One tyrosine stands out at this site. Most of its neighbors are small or greasy (leucines, valines, alanines, a methionine and prolines), while the tyrosine offers both a broad aromatic ring and a polar hydroxyl. Around it, loops expose stretches of backbone that a binder can also use. The target is the C-terminal domain of an AMP-binding enzyme from an unclassified Candidatus Hydrogenedentes bacterium, and the binder is a 68-residue miniprotein.

Target sequence: MFKTGGENVFPCEIETVLEAHPAVLYSAVIAAPDNIYDEVAHAHVMVVPGAKVTVEELEAWCREHLASFRVPRILRIHPSLPLLASGKVDKLRLREMTEET

Starting binder sequence: GPPIRIVEIEADDEEEGRRKAREIYEELKRKEPLVPYSFTIRFKGRKEPSLYVFKERNGKLTLVLVGN

A model of the two together, with the target as the first chain:
Amino acid sequence: MFKTGGENVFPCEIETVLEAHPAVLYSAVIAAPDNIYDEVAHAHVMVVPGAKVTVEELEAWCREHLASFRVPRILRIHPSLPLLASGKVDKLRLREMTEET
Amino acid sequence: GPPIRIVEIEADDEEEGRRKAREIYEELKRKEPLVPYSFTIRFKGRKEPSLYVFKERNGKLTLVLVGN
């Protein structure tokens, strides 16, 4: 959980909405610093190989299914995401990877 | 990244394709429960296969179309 403009944001609520999209295989939402809102959601998505989905389509999907303050500020599609042995996305490793680039 | 396995299926129609995919998925998931699977189903009389995945909705596992 983190706060965006004083509102509680739960990464799992956003991840559940993203993963309901047929083309989304894995997702991870992490908090990122913001000068105005303290922290904002950054969404990192891996799509099914061969899917023809765009970032814009997934952003529209989020706006359709989430309250506006929960919509990710940034959404990126990755060719792969780091996983833990449990099968969950390794958010610590993901943060390191995204900060390096 | 995670190793996805792509399963290729031939079927006469969607009902047969969905049935085959579910049978194969249940067997594979039992053996390797953490591996993600996608299904490329080629239907009789169609030139291009269709891409599917299983998604959980309301506690029910459903095969959903991703695209061609």
């Amino acid at each position: 959980m983190f706060k965006t403009g004083g509102e509680n944001v739960f990464p799992c609520e956003i991840e559940t909405v993203l993963e309901a999209h047929p083309a989304v295989l894995y997702s991870a939402v992490i908090a990122a610093p913001d000068n105005i809102y303290d922290e904002v959601a950054h969404a990192h998505v891996m799509v099914v190989p061969g899917a023809k989905v765009t970032v814009e389509e997934l952003e529209a999907w989020c706006r359709e299914h989430l309250a506006s303050f929960r919509v990710p500020r940034i959404l990126r599609i990755h060719p792969s995401l780091p996983l833990l042995a449990s099968g969950k996305v390794d958010k610590l490793r993901l943060r390191e990877m995204t900060e390096e680039t | 990244g995670p190793p996805i396995r792509i399963v290729e299926i031939e079927a006469d129609d969607e009902e047969e394709g969905r049935r085959k995919a579910r049978e194969i998925y249940e067997e594979l998931k039992r053996k390797e429960p953490l591996v993600p699977y996608s299904f490329t189903i080629r239907f009789k009389g169609r030139k291009e296969p269709s891409l599917y995945v299983f998604k959980e909705r309301n506690g029910k596992l459903t095969l959903v179309l991703v695209g061609n």

Nothing here was measured at the bench: the structures and the binding outcomes are all computed. Each design below changes one or two binder residues and is compared with the reference, the best design so far. The starting binder is the first reference.

Problem: Lysine 55 sits on the binder's third strand. Its side chain hydrogen-bonds to the target's backbone at Glu19, His21 and Val24, and its length lies against Pro22. Can a neutral polar side chain do the same work? The edit is lysine 55 to glutamine.

Solution: It scores below the reference, which stays as it was. The model does not settle on a position for Gln55, so its contacts can't be compared with the old ones. A plausible reason is that glutamine is shorter than lysine and lacks its positive charge, leaving it less suited to reaching several backbone groups at once.

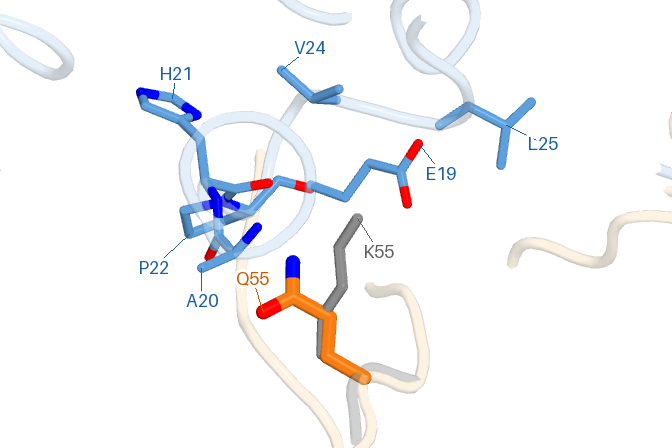
Binder lysine 55 to glutamine, laid onto the earlier design's pose, with the old side chain in gray, the new one in orange and target residues Glu19, Ala20, His21, Pro22, Val24 and Leu25 in blue. Dashes in these pictures mark polar contacts in a single prediction; the text counts only contacts that most of the models share.

Problem: Leucine 65, on the binder's fourth strand, only grazes the target's Pro22. Does trimming a residue at the margin matter? The edit is leucine 65 to valine.

Solution: Yes, by the model: this design is less likely to bind, and the reference is kept. Val65 has no reliably placed contact, but Leu65 had little to lose. The target contacts don't explain the drop.

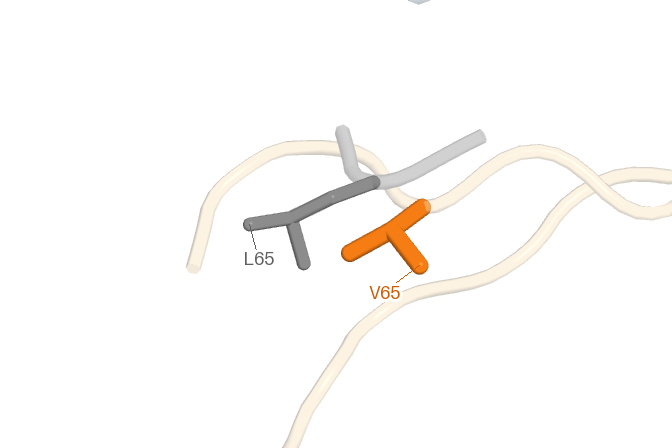
Binder leucine 65 to valine, with no target residue close enough to be drawn.

Problem: What if lysine 55 becomes aromatic while a nearby greasy contact is removed? Two edits go in together: lysine 55 to tyrosine, and valine 66 to glycine. Val66, on the fourth strand, rests against the target's Pro22, Ala23 and Ala51.

Solution: The pair is predicted to bind worse than the reference, so neither edit is kept. Neither new residue is placed with confidence. Tyrosine lacks lysine's charge and glycine has no side chain to cover those small target residues, so either could contribute, but the design can't separate them.

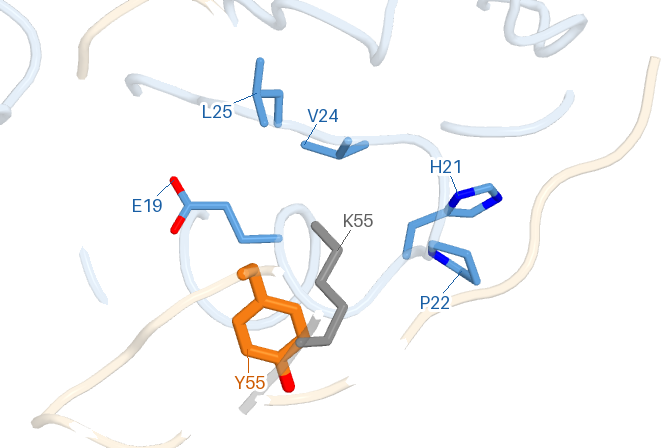
Binder lysine 55 to tyrosine, laid onto the earlier design's pose, with target residues Glu19, His21, Pro22, Val24 and Leu25.

Problem: Could a shorter polar residue serve at position 55 if a loop residue changes too? This design combines lysine 55 to asparagine with leucine 34 to proline. Leu34 lies in a binder loop, against the target's Ser86.

Solution: The design comes out behind the reference in the prediction, and both edits are dropped. The model is unsure where either new side chain goes. Asparagine is neutral and much shorter than lysine, which may hurt, though the proline edit could share the blame.

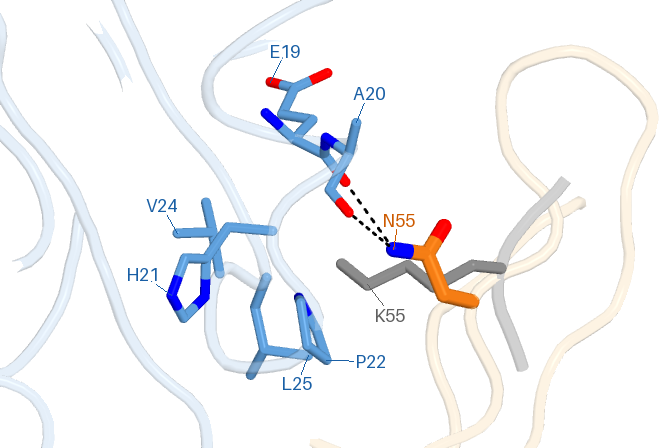
Binder lysine 55 to asparagine, with target residues Glu19, Ala20, His21, Pro22, Val24 and Leu25.

Problem: Proline 36, in a binder loop, touches the target's Leu25 and Tyr26 but makes no hydrogen bond. Would an acidic side chain suit this spot? The edit is proline 36 to glutamate.

Solution: This design is far more likely to bind, by the model, and becomes the new reference. Glu36 still touches Leu25 and Tyr26, and adds a hydrogen bond to Tyr26. Elsewhere, the binder's Ile6 and Ser38 gain contact with the target's Pro49, Ser38 also hydrogen-bonding to its backbone, while Leu51 loses Val48 and Val66 loses Ala51. A polar partner for the tyrosine may help, but the shifts elsewhere could matter as much.

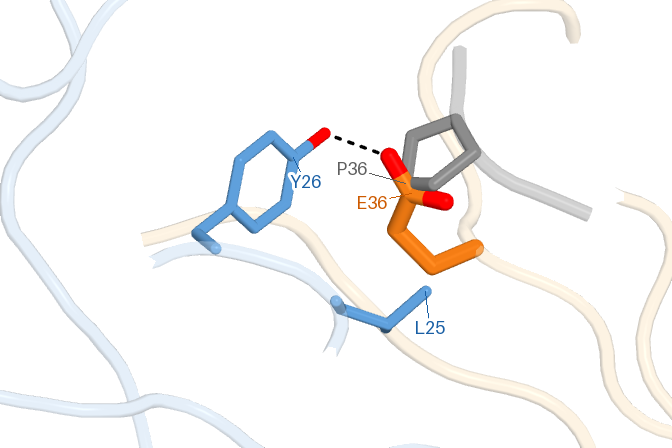
Binder proline 36 to glutamate, with target residues Leu25 and Tyr26.

Problem: Glu36 is a charged residue in largely greasy surroundings. Would a greasy side chain do better there? The edit is glutamate 36 to leucine.

Solution: It is predicted to bind worse, so Glu36 stays in the reference. Leu36 keeps Leu25 and Tyr26 and picks up the target's Met46, but the hydrogen bond to Tyr26 is gone, and the binder's Pro2 gives up its own contact with Met46. The likely cost is polarity: leucine cannot hydrogen-bond to the tyrosine through its side chain.

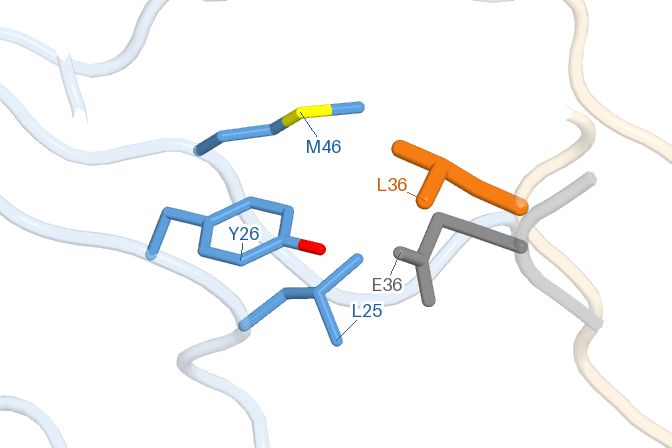
Binder glutamate 36 to leucine, with target residues Leu25, Tyr26 and Met46.

Problem: Isoleucine 6, on the binder's first strand, now presses against the target's Pro49. How much does its bulk matter? The edit is isoleucine 6 to alanine.

Solution: A great deal, it seems: the design scores far below the reference, which is unchanged. Ala6 has no dependable contact with the target. Alanine is much smaller, so it probably covers Pro49 less well.

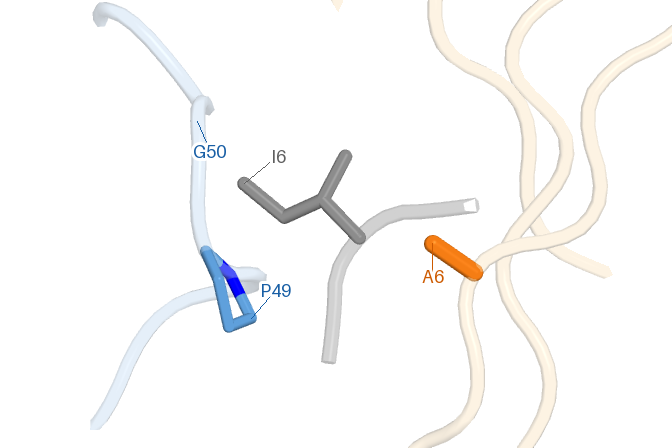
Binder isoleucine 6 to alanine, with target residues Pro49 and Gly50.

Problem: Can a longer, more flexible side chain in the first loop reach further across the target? Isoleucine 4, which touches Pro49, is changed to methionine, and in the same design leucine 65 is changed to glutamine.

Solution: The prediction puts this design behind the reference, and both edits are left out. Met4 does keep Pro49 and adds Met46, while Gln65 stays at the edge of Pro22, just as Leu65 did. On contacts alone the design looks no poorer, so they don't explain the result, and the two edits can't be told apart.

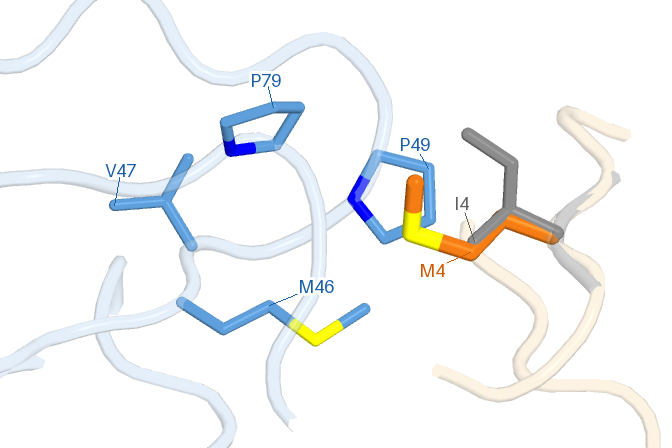
Binder isoleucine 4 to methionine, with target residues Met46, Val47, Pro49 and Pro79.

Problem: Does leucine 65 to valine behave differently now that the reference carries Glu36? Here that edit is made alone on the newer background.

Solution: It is much less likely to bind than the reference, by the model, and is not carried forward. Leu65 was only at the edge of Pro22, and Val65 is not confidently placed. The contacts again fail to account for the loss. Perhaps leucine's extra size matters inside the binder itself, which target contacts would not show.

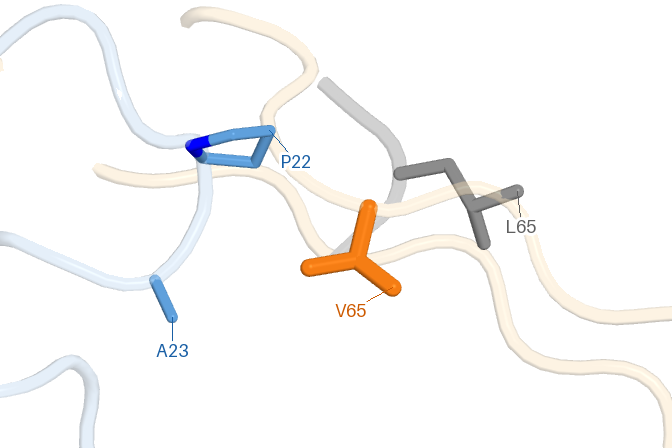
Binder leucine 65 to valine, laid onto the earlier design's pose, with target residues Pro22 and Ala23.

Problem: Leucine 51, on the binder's third strand, rests against the target's Gly50 and Ala51. What does a positive charge do there, alongside a greasy residue at position 36? The edits are leucine 51 to arginine and glutamate 36 to leucine.

Solution: Together they are predicted to bind far worse, and the reference holds. Neither residue has a well-defined position. Leu36 alone cost less against this same reference, so Arg51 probably adds to the damage; a large charged group is a poor match for a small, nonpolar alanine.

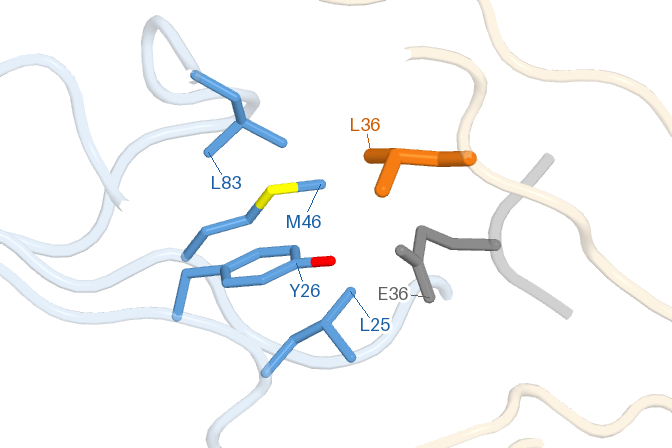
Binder glutamate 36 to leucine, with target residues Leu25, Tyr26, Met46 and Leu83.

Problem: Would a greasy residue of a different shape serve at position 51? Leucine 51 is changed to isoleucine, together with glycine 1 to proline at the binder's very start, where Gly1 skims the target's Ser80 and Leu81.

Solution: The design falls far short of the reference in the prediction, so both positions revert. Neither replacement is placed reliably enough to read its contacts. Isoleucine is about as large and greasy as leucine, so simple chemistry offers no clear reason, and the pair leaves the cause open.

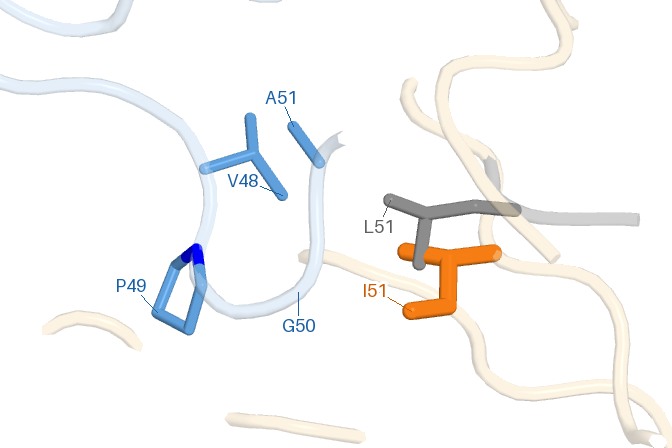
Binder leucine 51 to isoleucine, with target residues Val48, Pro49, Gly50 and Ala51.

Problem: Glycine 67, near the end of the binder's fourth strand, has no steady contact with the target. Can a side chain there find something to hold? The edit is glycine 67 to glutamine.

Solution: It comes out ahead in the prediction and becomes the new reference. The side chain of Gln67 hydrogen-bonds to the target's backbone at Gly50 and Lys52, and lies against Ala51 and Lys52. The likely gain is a polar side chain where there was none, meeting exposed polar backbone.

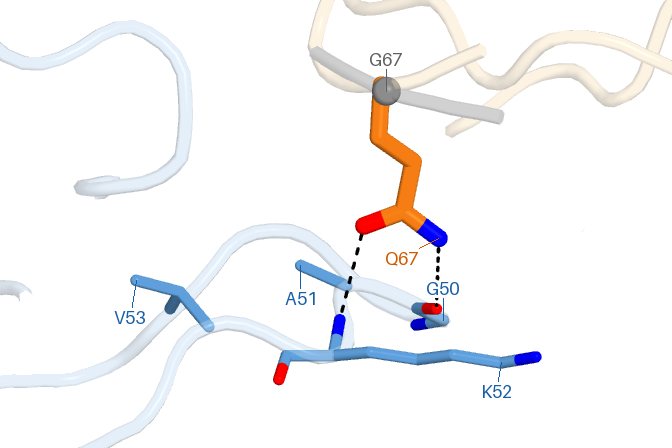
Binder glycine 67 to glutamine, with target residues Gly50, Ala51, Lys52 and Val53.

Problem: With Gln67 in place, how do prolines fare in two of the binder's loops? The edits are isoleucine 4 to proline and glutamate 36 to proline, the second restoring the residue the starting binder had.

Solution: The pair scores above the reference and replaces it. Pro4 keeps the contact with Pro49. Pro36 touches Met46 but loses Leu25, Tyr26 and the hydrogen bond. Gly1 also loses a backbone hydrogen bond to Ser80, and Pro2 loses Met46 and Leu83. With fewer contacts and a better score, the interface doesn't explain the gain, nor show which proline brings it.

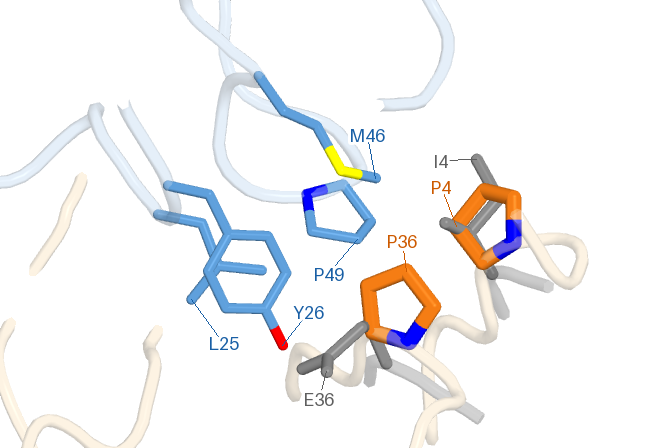
Binder glutamate 36 to proline and isoleucine 4 to proline, with target residues Leu25, Tyr26, Met46 and Pro49.

Problem: How closely does leucine 51 fit against Gly50 and Ala51? The edit is leucine 51 to valine, on its own.

Solution: Closely, by this prediction: the design is far less likely to bind, and Leu51 is retained. Val51 merely skims Val48, Pro49 and Gly50. Valine is greasy too, but smaller, and probably fills the space less well.

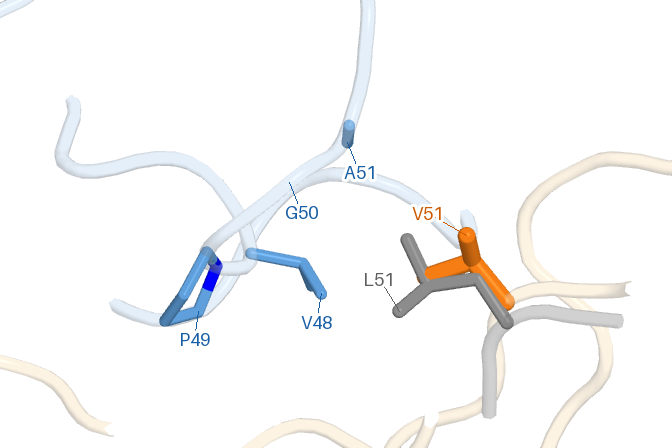
Binder leucine 51 to valine, with target residues Val48, Pro49, Gly50 and Ala51.

Problem: Serine 38, on the binder's second strand, touches Pro49 and hydrogen-bonds to its backbone through its side chain. Could a large aromatic cover more? Serine 38 is changed to tryptophan, along with valine 64 to lysine on the fourth strand, where Val64 brushes Pro22.

Solution: The model ranks this design far behind the reference, so neither edit survives. Both new side chains lack a trustworthy position. Tryptophan is much larger than serine and may not fit where serine did, but the lysine edit could also be at fault.

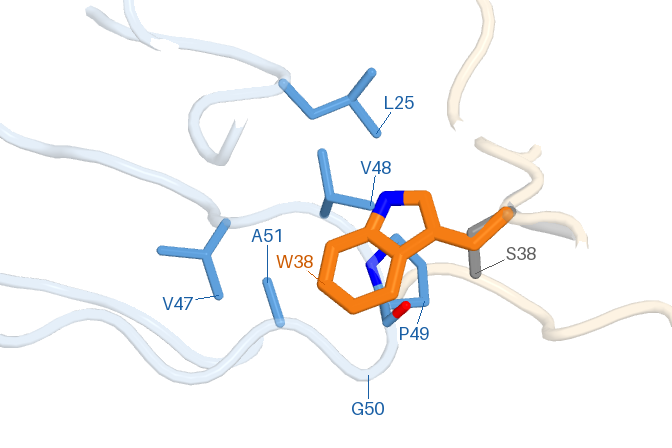
Binder serine 38 to tryptophan, laid onto the earlier design's pose, with target residues Leu25, Val47, Val48, Pro49, Gly50 and Ala51.

Problem: Leucine 34 now rests against the target's Leu83 and Ala85. Would a polar side chain be tolerated? The edit is leucine 34 to glutamine.

Solution: Not according to the model, which predicts much worse binding, and Leu34 remains. Gln34 shows no contact that can be relied on. A polar side chain is probably a poor partner for a leucine and an alanine.

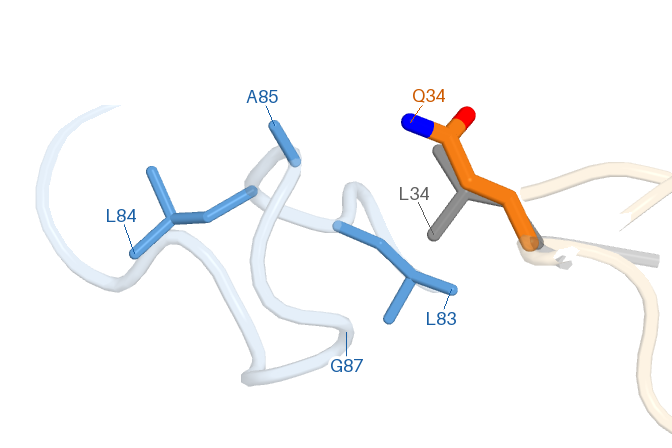
Binder leucine 34 to glutamine, laid onto the earlier design's pose, with target residues Leu83, Leu84, Ala85 and Gly87.

Problem: If position 34 stays greasy, is a larger, aromatic residue an advantage? Leucine 34 is changed to phenylalanine, together with leucine 51 to isoleucine.

Solution: The two edits make a design predicted to bind far worse, and the reference stands. Phe34 keeps Leu83 and Ala85 and even reaches Gly87, while Ile51 keeps Gly50 but loses Ala51. That lost contact may contribute, but the design doesn't isolate either edit.

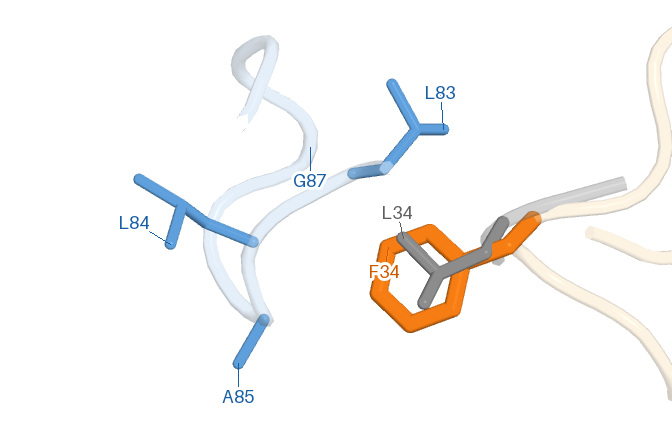
Binder leucine 34 to phenylalanine, with target residues Leu83, Leu84, Ala85 and Gly87.

The best design overall is therefore the one with Pro4, Pro36 and Gln67. It differs from the starting binder only by isoleucine 4 to proline and glycine 67 to glutamine, and is predicted to bind far better.

Final binder sequence: GPPPRIVEIEADDEEEGRRKAREIYEELKRKEPLVPYSFTIRFKGRKEPSLYVFKERNGKLTLVLVQN

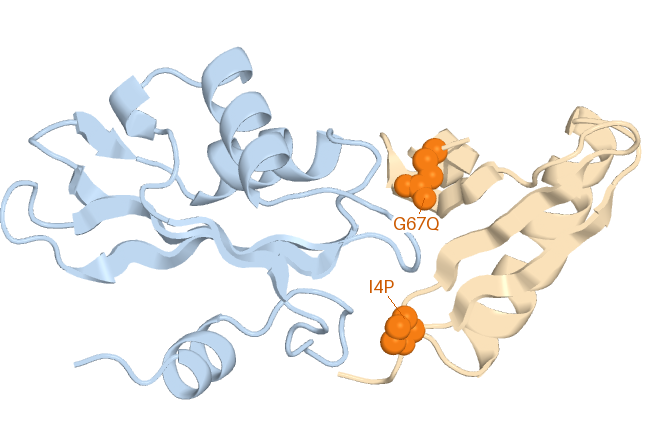
The whole final complex, with the target in pale blue, the binder in pale orange, and the side chains that differ from the start, Pro4 and Gln67, as orange spheres.

What does this target want from a binder? The predictions favor a long, positively charged side chain at position 55, hydrogen-bonding to the target's backbone at Glu19, His21 and Val24. Glutamine alone scores worse there, and tyrosine and asparagine do so in company with other edits. They also favor glutamine over glycine at position 67, where it meets the backbone of Gly50 and Lys52.

Among the greasy contacts, leucine at 51 is the one to protect: valine alone is much worse, and the designs with arginine or isoleucine also lose heavily, though always with a second edit. Isoleucine at 6 should keep its bulk against Pro49. Leucine at 34 suits Leu83 and Ala85 better than glutamine does, while phenylalanine and proline there were tried only in pairs. Leucine at 65 is worth keeping even though it hardly meets the target.

Some lessons are looser. Serine at 38 and valines at 64 and 66 belong to the best design, but their replacements were only tested alongside other edits. Position 36 depends on its surroundings: glutamate beats proline in the starting binder and beats leucine after that, yet proline returns in the best design together with Pro4. The predictions support that pair, not either proline alone.

The broad advice is to match exposed backbone with side chains that can hydrogen-bond, keep well-sized greasy residues against the small nonpolar patches, and avoid trimming them or making them polar. A longer list of contacts is not a reliable guide by itself, since some designs gained contacts and still scored worse.